User: The target is Activator of Hsp90 ATPase homologue 1/2-like C-terminal domain-containing protein, from Halobacteria.

Target sequence: MTDETANTEIESEAHTDQLTISRTFDAPRERVWRAFTDSDELEQWFVPEGMTASVRANELEAGGEMSIHWTDGERRIENEGHYVDVVEEERLVSGEETDAGDLRLTYEFRDVDGGTEVVITQEFPGSVPDGAAAGWANMLDRLAEVLEGE

Starting minibinder: MTRKERLKEELEEILRLREEGNPAAAKAVIKNLGVPIYLMFEFPNPDLMLDMYEAVQALKKDPDDEEALEKAIKTIKKEIKQ

Here is the predicted structure of the unmutated complex.
Amino acid sequence: MTDETANTEIESEAHTDQLTISRTFDAPRERVWRAFTDSDELEQWFVPEGMTASVRANELEAGGEMSIHWTDGERRIENEGHYVDVVEEERLVSGEETDAGDLRLTYEFRDVDGGTEVVITQEFPGSVPDGAAAGWANMLDRLAEVLEGE
Amino acid sequence: MTRKERLKEELEEILRLREEGNPAAAKAVIKNLGVPIYLMFEFPNPDLMLDMYEAVQALKKDPDDEEALEKAIKTIKKEIKQ
Repeated sequence: MTDETANTEIESEAHTDQLTISRTFDAPRERVWRAFTDSDELEQWFVPEGMTASVRANELEAGGEMSIHWTDGERRIENEGHYVDVVEEERLVSGEETDAGDLRLTYEFRDVDGGTEVVITQEFPGSVPDGAAAGWANMLDRLAEVLEGE
Repeated sequence: MTRKERLKEELEEILRLREEGNPAAAKAVIKNLGVPIYLMFEFPNPDLMLDMYEAVQALKKDPDDEEALEKAIKTIKKEIKQ
């Protein structure tokens, strides 16, 4: 069992709050990068429990559209975002327009002894939700399974 | 104050403003209701997440939609009690 939920002691800014977590995967950085950027792979893990995902747009470049829908088969949530920065195998930054501004989700990919460390920093439009670390842990567990199936 | 508590207060403020005969102020609050990807972290139950998403989208499309406001308020109250 790997519980690599990040150190969440992050300074809180006056305008937003953020969560920083990290997880190490037993896979090379190129493989982990593909799991975060390939639409078919994203659909396998980047989805709430009990739903399925469909990537509608994935223009992997700064300014490109990133759109993923989540569905329970009857109803749908349409997540519409965009990429802010794409540095192949090093950093992926996406943004979503909210009432608190264009909030960022940042992934950083690093070679480490034993695989790849991914550091995730997510901005929230207020306090970090109580369930945010657990939600990420659940999705990253599914990502670990995706990486093992290769 | 958690994001859920803030959302509840915003929804109740919309109701209060409508009851006071100030629909323009209620509409302004509706415009600032936020949401989308953060719902999965606020609403781990997917049925409540979908209920809230639909209600907020309906309110943004039609700020006078009484049924949508009622649904949003009921949904956030259910979530907070859990």

All structures and outcomes here come from computational prediction, with nothing measured. What happens with aspartate in place of the binder's Met40 and tryptophan in place of its Asp51?

Advisor: Predicted binding is far weaker. In the parent, meaning the best design so far, Met40 on helix 3 rests against target Pro48, Trp70 and Met139, while Asp51 on helix 4 forms a salt bridge with target Arg75. The variant cannot be placed reliably. Burying a charge and losing the bridge could both hurt.

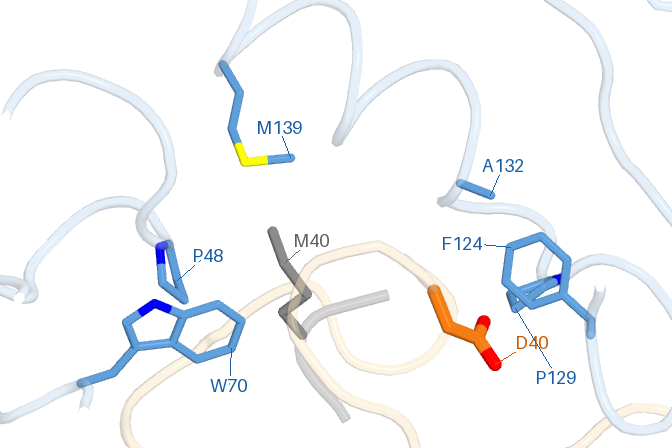
Aspartate (orange) in place of Met40 (gray), overlaid on the parent's pose near target Pro48, Trp70 and Met139 (blue). These views use one predicted model apiece and draw its polar contacts as dashes; the discussion ignores those that don't recur across predictions.

User: And arginine in place of Gly34, with proline in place of Leu50?

Advisor: This is predicted to bind far worse, and its placement is uncertain. Gly34 has no stable target contact, but Leu50 on helix 4 nestles among target Met51, Asp72, Arg75, Arg76 and Ile77. Proline probably sacrifices that packing and distorts the helix.

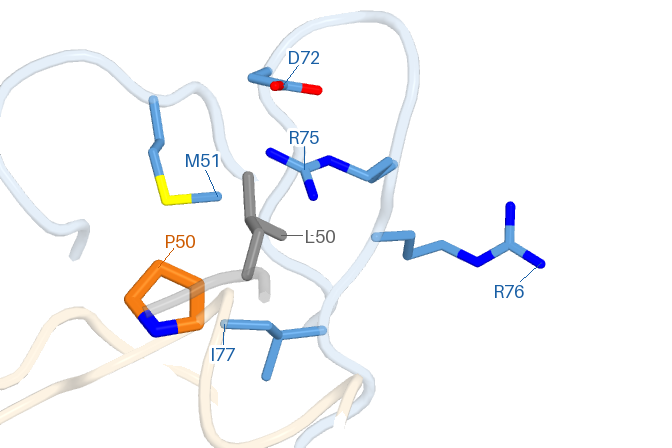
Proline in place of Leu50, overlaid on the parent's pose near target Met51 and Ile77.

User: What about isoleucine in place of Arg6, leucine in place of Phe41 and glutamine in place of Tyr53?

Advisor: The predicted effect is strongly negative, with no dependable arrangement. The parent's Phe41, on helix 3, fits among target residues including Phe124, Pro129 and Trp136. Its Tyr53 touches target Ile77 and hydrogen-bonds to the Glu78 backbone. Arg6 lacks a steady partner, so the lost rings are likelier causes.

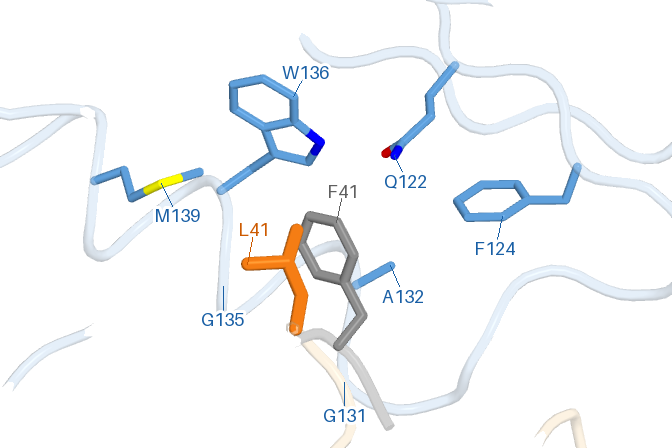
Leucine in place of Phe41, near target Phe124 and Trp136.

User: How about glutamine in place of Ile37, arginine in place of Tyr38 and histidine in place of Leu50?

Advisor: It is a far poorer predicted binder and cannot be positioned with confidence. On helix 3, Ile37 normally meets target Phe46, Trp70 and Glu96, and Tyr38 meets target Phe124 and Pro125. Making these positions and Leu50 more polar plausibly undermines hydrophobic packing.

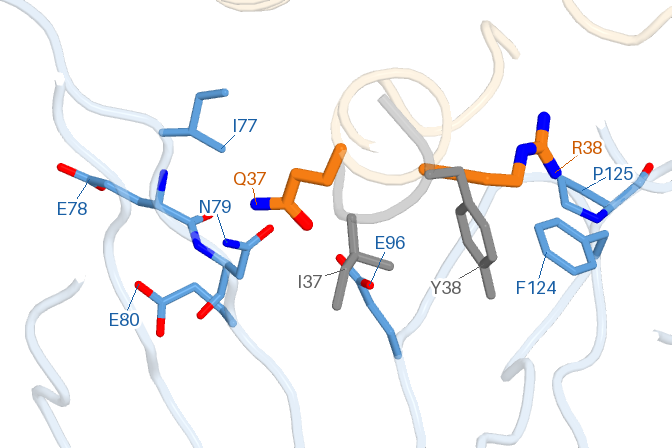
Glutamine and arginine in place of Ile37 and Tyr38, overlaid on the parent's pose near target Glu96 and Phe124.

User: And leucine in place of Arg6, with glutamine in place of Glu54?

Advisor: Predicted binding is weaker. Neither residue at position 6 holds a target contact. On helix 4, neutral Gln54 still touches target Arg75 but loses glutamate's salt bridge, the likely cost.

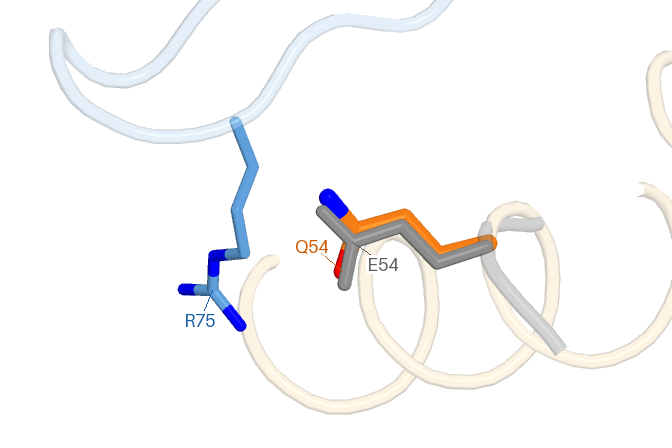
Glutamine in place of Glu54, beside target Arg75.

User: What does lysine in place of Asn32 do, with arginine in place of Lys60?

Advisor: The pair is predicted to bind far better and becomes the parent. Position 32, on helix 2, trades a glancing contact with target Asp99 for one with target Pro125. On helix 4, Arg60 forms a salt bridge to that Asp99, where lysine has no steady partner. Binder Asp47 also gains a backbone hydrogen bond with target Arg75. Reaching Asp99 may help, though neither replacement is tested alone.

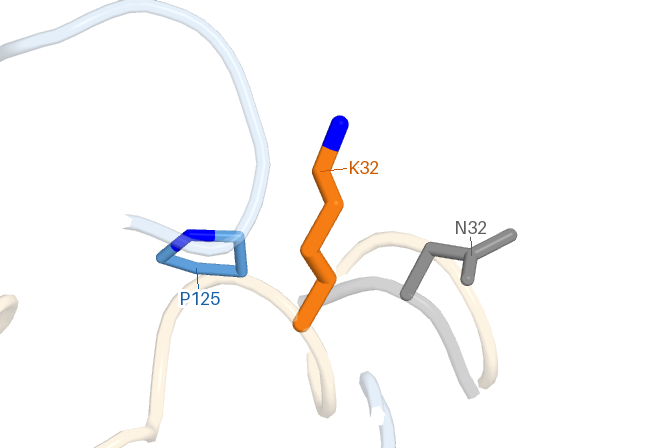
Lysine in place of Asn32 near target Pro125, with the old binder overlaid on the new pose.

User: And threonine in place of Lys31, with phenylalanine in place of Leu50?

Advisor: This is inferior by the score. Thr31 still touches target Asp99, and Phe50 keeps leucine's neighbours. However, binder Met49 loses target Pro48, and binder Asp47 swaps its backbone hydrogen bond with target Arg75 for a salt bridge. The larger ring may shift helix 4.

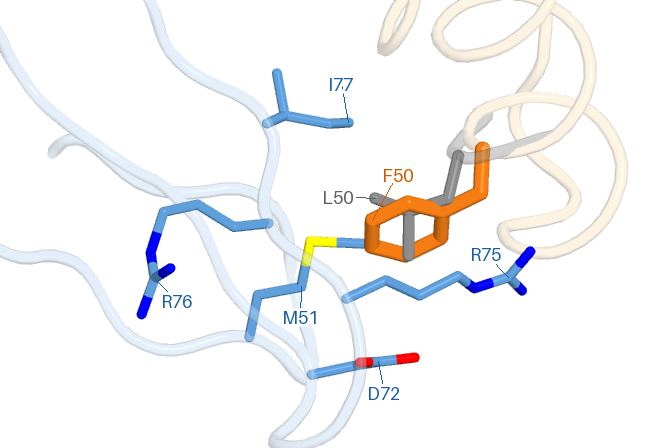
Phenylalanine in place of Leu50, near target Met51, Arg75 and Ile77.

User: What of phenylalanine in place of Met40, tyrosine in place of Phe41 and glutamate in place of Leu50?

Advisor: Predicted binding is much weaker, with no trustworthy placement. All three parent residues fit against largely nonpolar target surfaces, around Trp70, Trp136 and Ile77 respectively. Extra bulk, a hydroxyl or a charge could each disturb that fit.

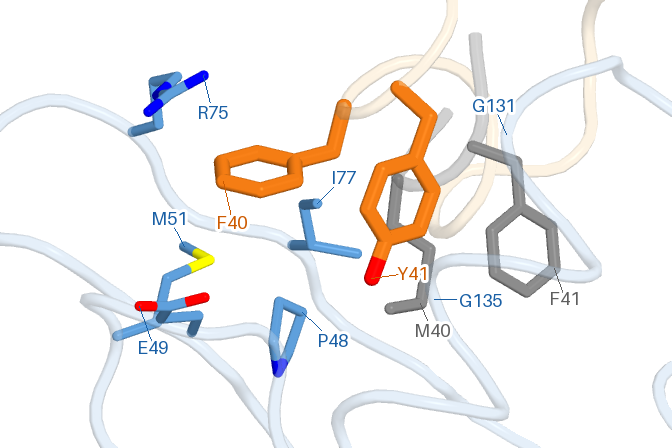
Phenylalanine and tyrosine in place of Met40 and Phe41, with target Pro48, Met51 and Gly135.

User: And histidine in place of Arg6, with tyrosine in place of Glu54?

Advisor: The predicted effect is strongly negative. Position 6 stops grazing the target loop around Pro129. Tyr54 hydrogen-bonds to the target's Arg76 backbone, which apparently cannot make up for the lost Arg75 salt bridge. Binder Lys31 and Pro36 also lose their packing.

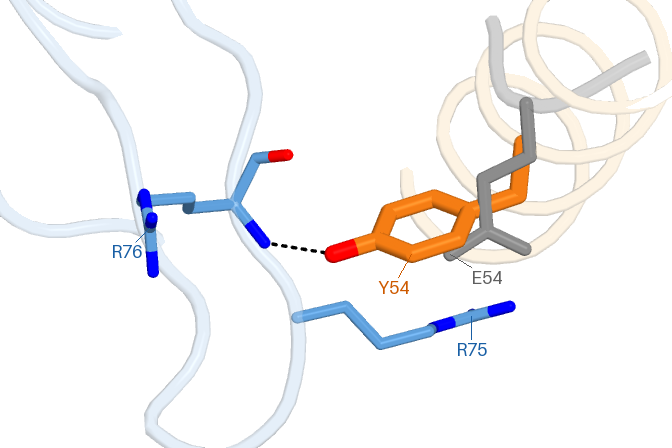
Tyrosine in place of Glu54, beside target Arg75 and Arg76.

User: How does methionine in place of Arg6 fare, with arginine in place of Leu50?

Advisor: It is predicted to bind far worse. Met6 gains packing against target Ser127 and Pro129. Arg50 pairs with target Asp72, but loses the target's Met51 and Ile77 and approaches its positive Arg75. A salt bridge seems a poor substitute for leucine's hydrophobic fit.

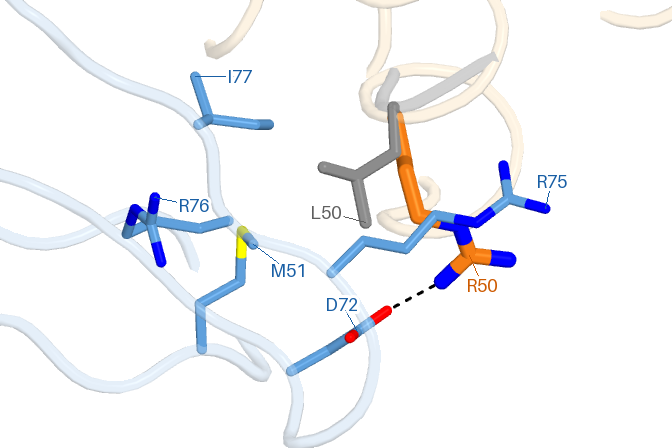
Arginine in place of Leu50, near target Asp72 and Arg75.

User: And tyrosine in place of Val35, with leucine in place of Tyr38?

Advisor: This is a poorer predicted binder. Tyr35, in a loop, keeps valine's contact with target Thr98 and adds a hydrogen bond to the Asp99 backbone. Leu38 retains target Phe124 and Pro129 but loses Pro125, so it may cover this surface less well than a ring.

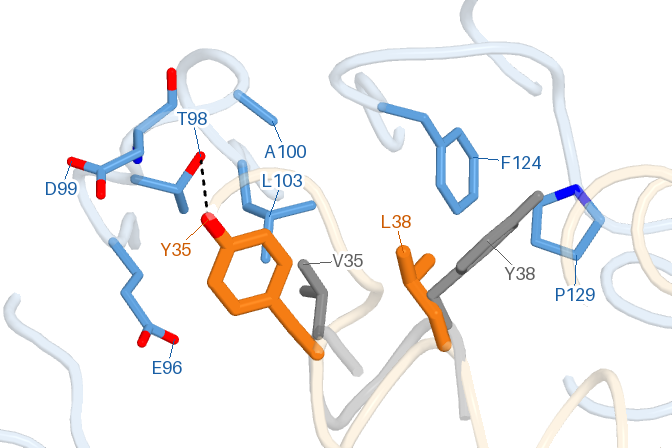
Tyrosine and leucine in place of Val35 and Tyr38, near target Thr98, Asp99 and Phe124.

User: What about histidine in place of Lys31 and arginine in place of Glu54?

Advisor: Predicted binding is weaker. His31 keeps the contact with target Asp99. Arg54 puts a positive charge beside target Arg75, probably turning attraction into repulsion.

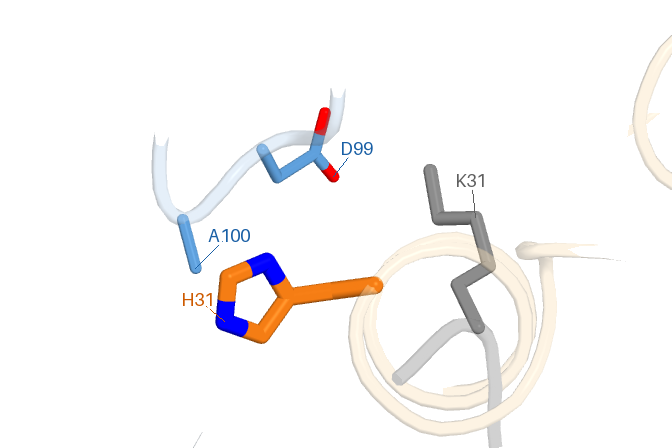
Histidine in place of Lys31, near target Asp99 and Ala100.

User: And aspartate in place of Glu54, with tyrosine in place of Arg60?

Advisor: Predicted binding is about the same, so the parent stays. Asp54 preserves the salt bridge to target Arg75. Tyr60 lies against target Asp99 without arginine's salt bridge, suggesting that contact there can suffice, unless the two replacements offset each other.

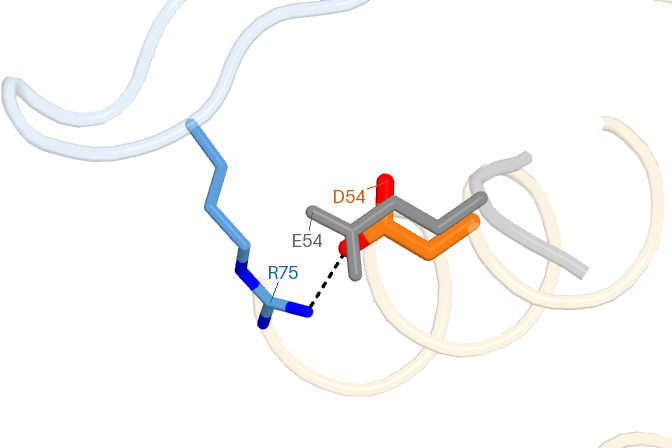
Aspartate in place of Glu54, beside target Arg75.

User: What follows from glutamate in place of Lys32, arginine in place of Pro36 and methionine in place of Tyr53?

Advisor: The variant is far inferior by the score, and its position is unresolved. The parent's Lys32 only brushes target Pro125, whereas Pro36 and Tyr53 both lean on target Ile77. Disrupting that patch, including tyrosine's hydrogen bond, may be responsible.

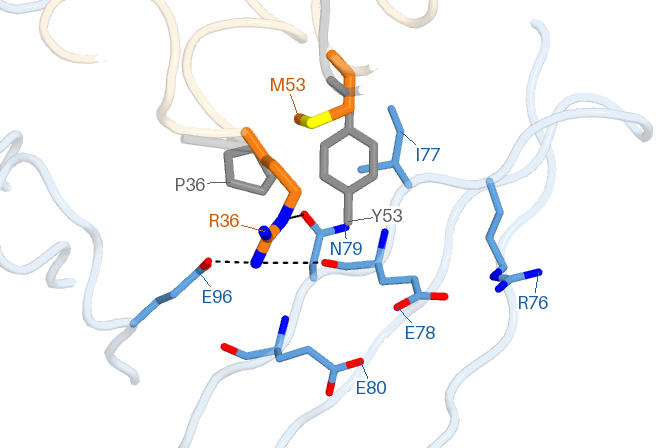
Arginine and methionine in place of Pro36 and Tyr53, near target Ile77 and Glu78.

User: And serine in place of Val35, arginine in place of Ile37 and arginine in place of Lys77?

Advisor: The predicted effect is positive, and all three carry forward. Ser35 trades packing against target Thr98 for a hydrogen bond to target Glu96. Arg37 keeps target Phe46 but loses Trp70, while position 77, on helix 5, remains without a steady contact. Binder Ile30 and Lys31 gain target Asp99 and Ala100, respectively. A small polar residue may let helix 2 settle closer, but this trial cannot assign credit.

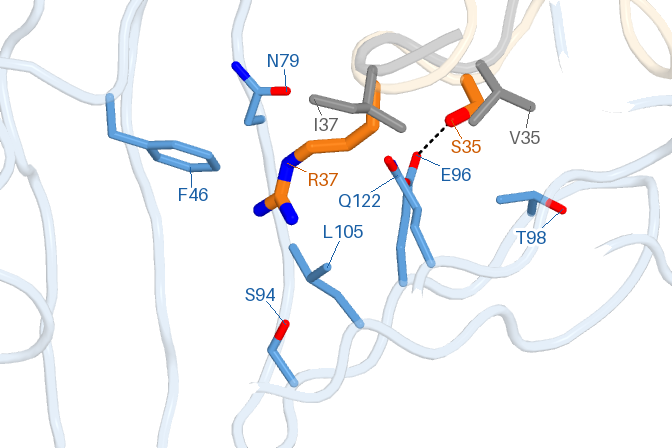
Serine and arginine in place of Val35 and Ile37, near target Phe46, Asn79 and Glu96.

User: How about lysine in place of Arg3 and leucine in place of Lys71?

Advisor: Predicted binding is stronger, making this the parent. On helix 1, Lys3 turns a faint contact with target Asp130 into packing and a backbone hydrogen bond. Leu71, on helix 5, holds no target contact but removes a positive charge near target Arg75. Either could help. Binder Arg37 also gains target Asn79.

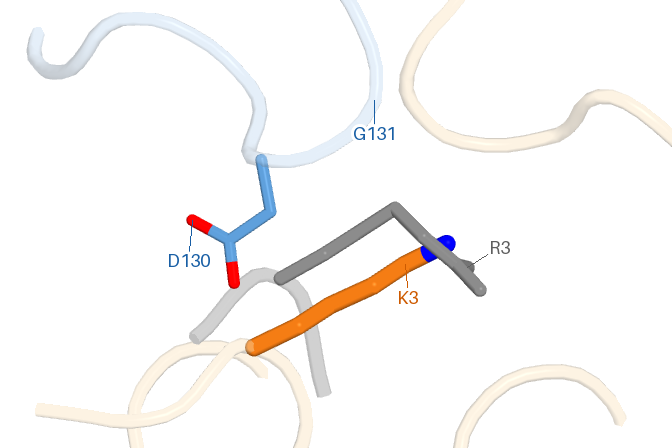
Lysine in place of Arg3, near target Asp130 and Gly131.

User: And alanine in place of Ile30, isoleucine in place of Met40 and phenylalanine in place of Glu42?

Advisor: That is predicted to bind worse. Ala30 loses target Asp99, and Ile40 keeps target Pro48 and Trp70 but misses Met139. Phe42 presses against target Pro129, which glutamate only skims. The lost reach at positions 30 and 40 may outweigh that gain.

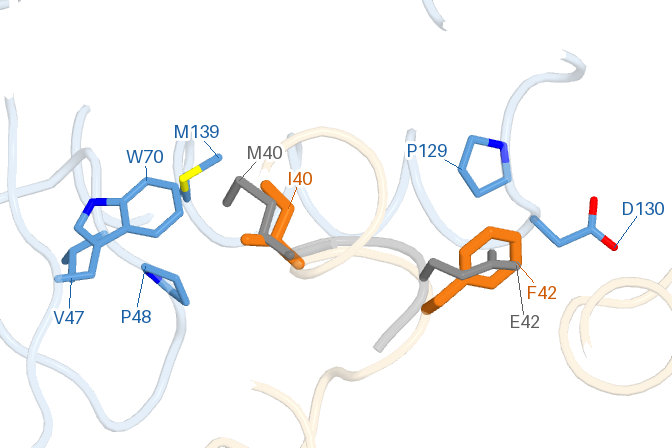
Isoleucine and phenylalanine in place of Met40 and Glu42, near target Trp70, Pro129 and Met139.

User: Which design comes out best, and what does this target want?

Advisor: The best carries Lys3, Lys32, Ser35, Arg37, Arg60, Leu71 and Arg77, and is predicted to bind far better than the start, with a confidently modelled interface.

Its sequence: MTKKERLKEELEEILRLREEGNPAAAKAVIKKLGSPRYLMFEFPNPDLMLDMYEAVQALRKDPDDEEALELAIKTIRKEIKQ

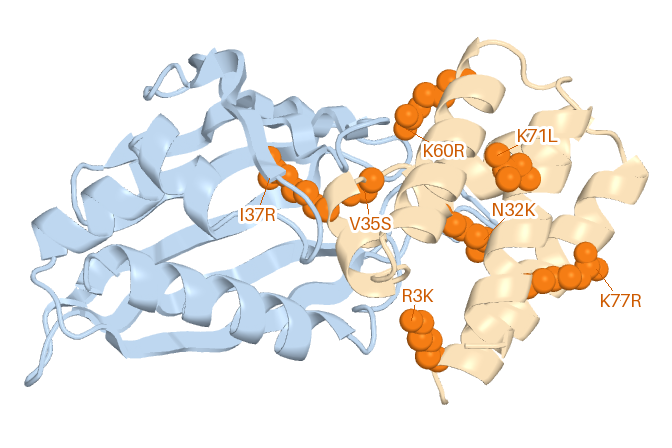
The final complex, with the target pale blue, the binder pale orange and changed side chains as orange spheres.

The predictions favor a hydrophobic centre on binder helices 3 and 4: long, flexible Met40, aromatic Tyr38, Phe41 and Tyr53, and aliphatic Leu50. Around it, they favor an acid at position 54 facing target Arg75, and arginine or tyrosine at 60 reaching target Asp99. Polar residues complete the rim: in the final model, Ser35 hydrogen-bonds to target Glu96, Arg37 to target Asn79 and Ser94, and Lys3 to target Asp130.

They disfavor charges at binder positions 40 and 50, proline or extra bulk at 50, loss of the aromatic rings, and positive charge near target Arg75. Because every trial combines replacements, each single-position preference remains an inference.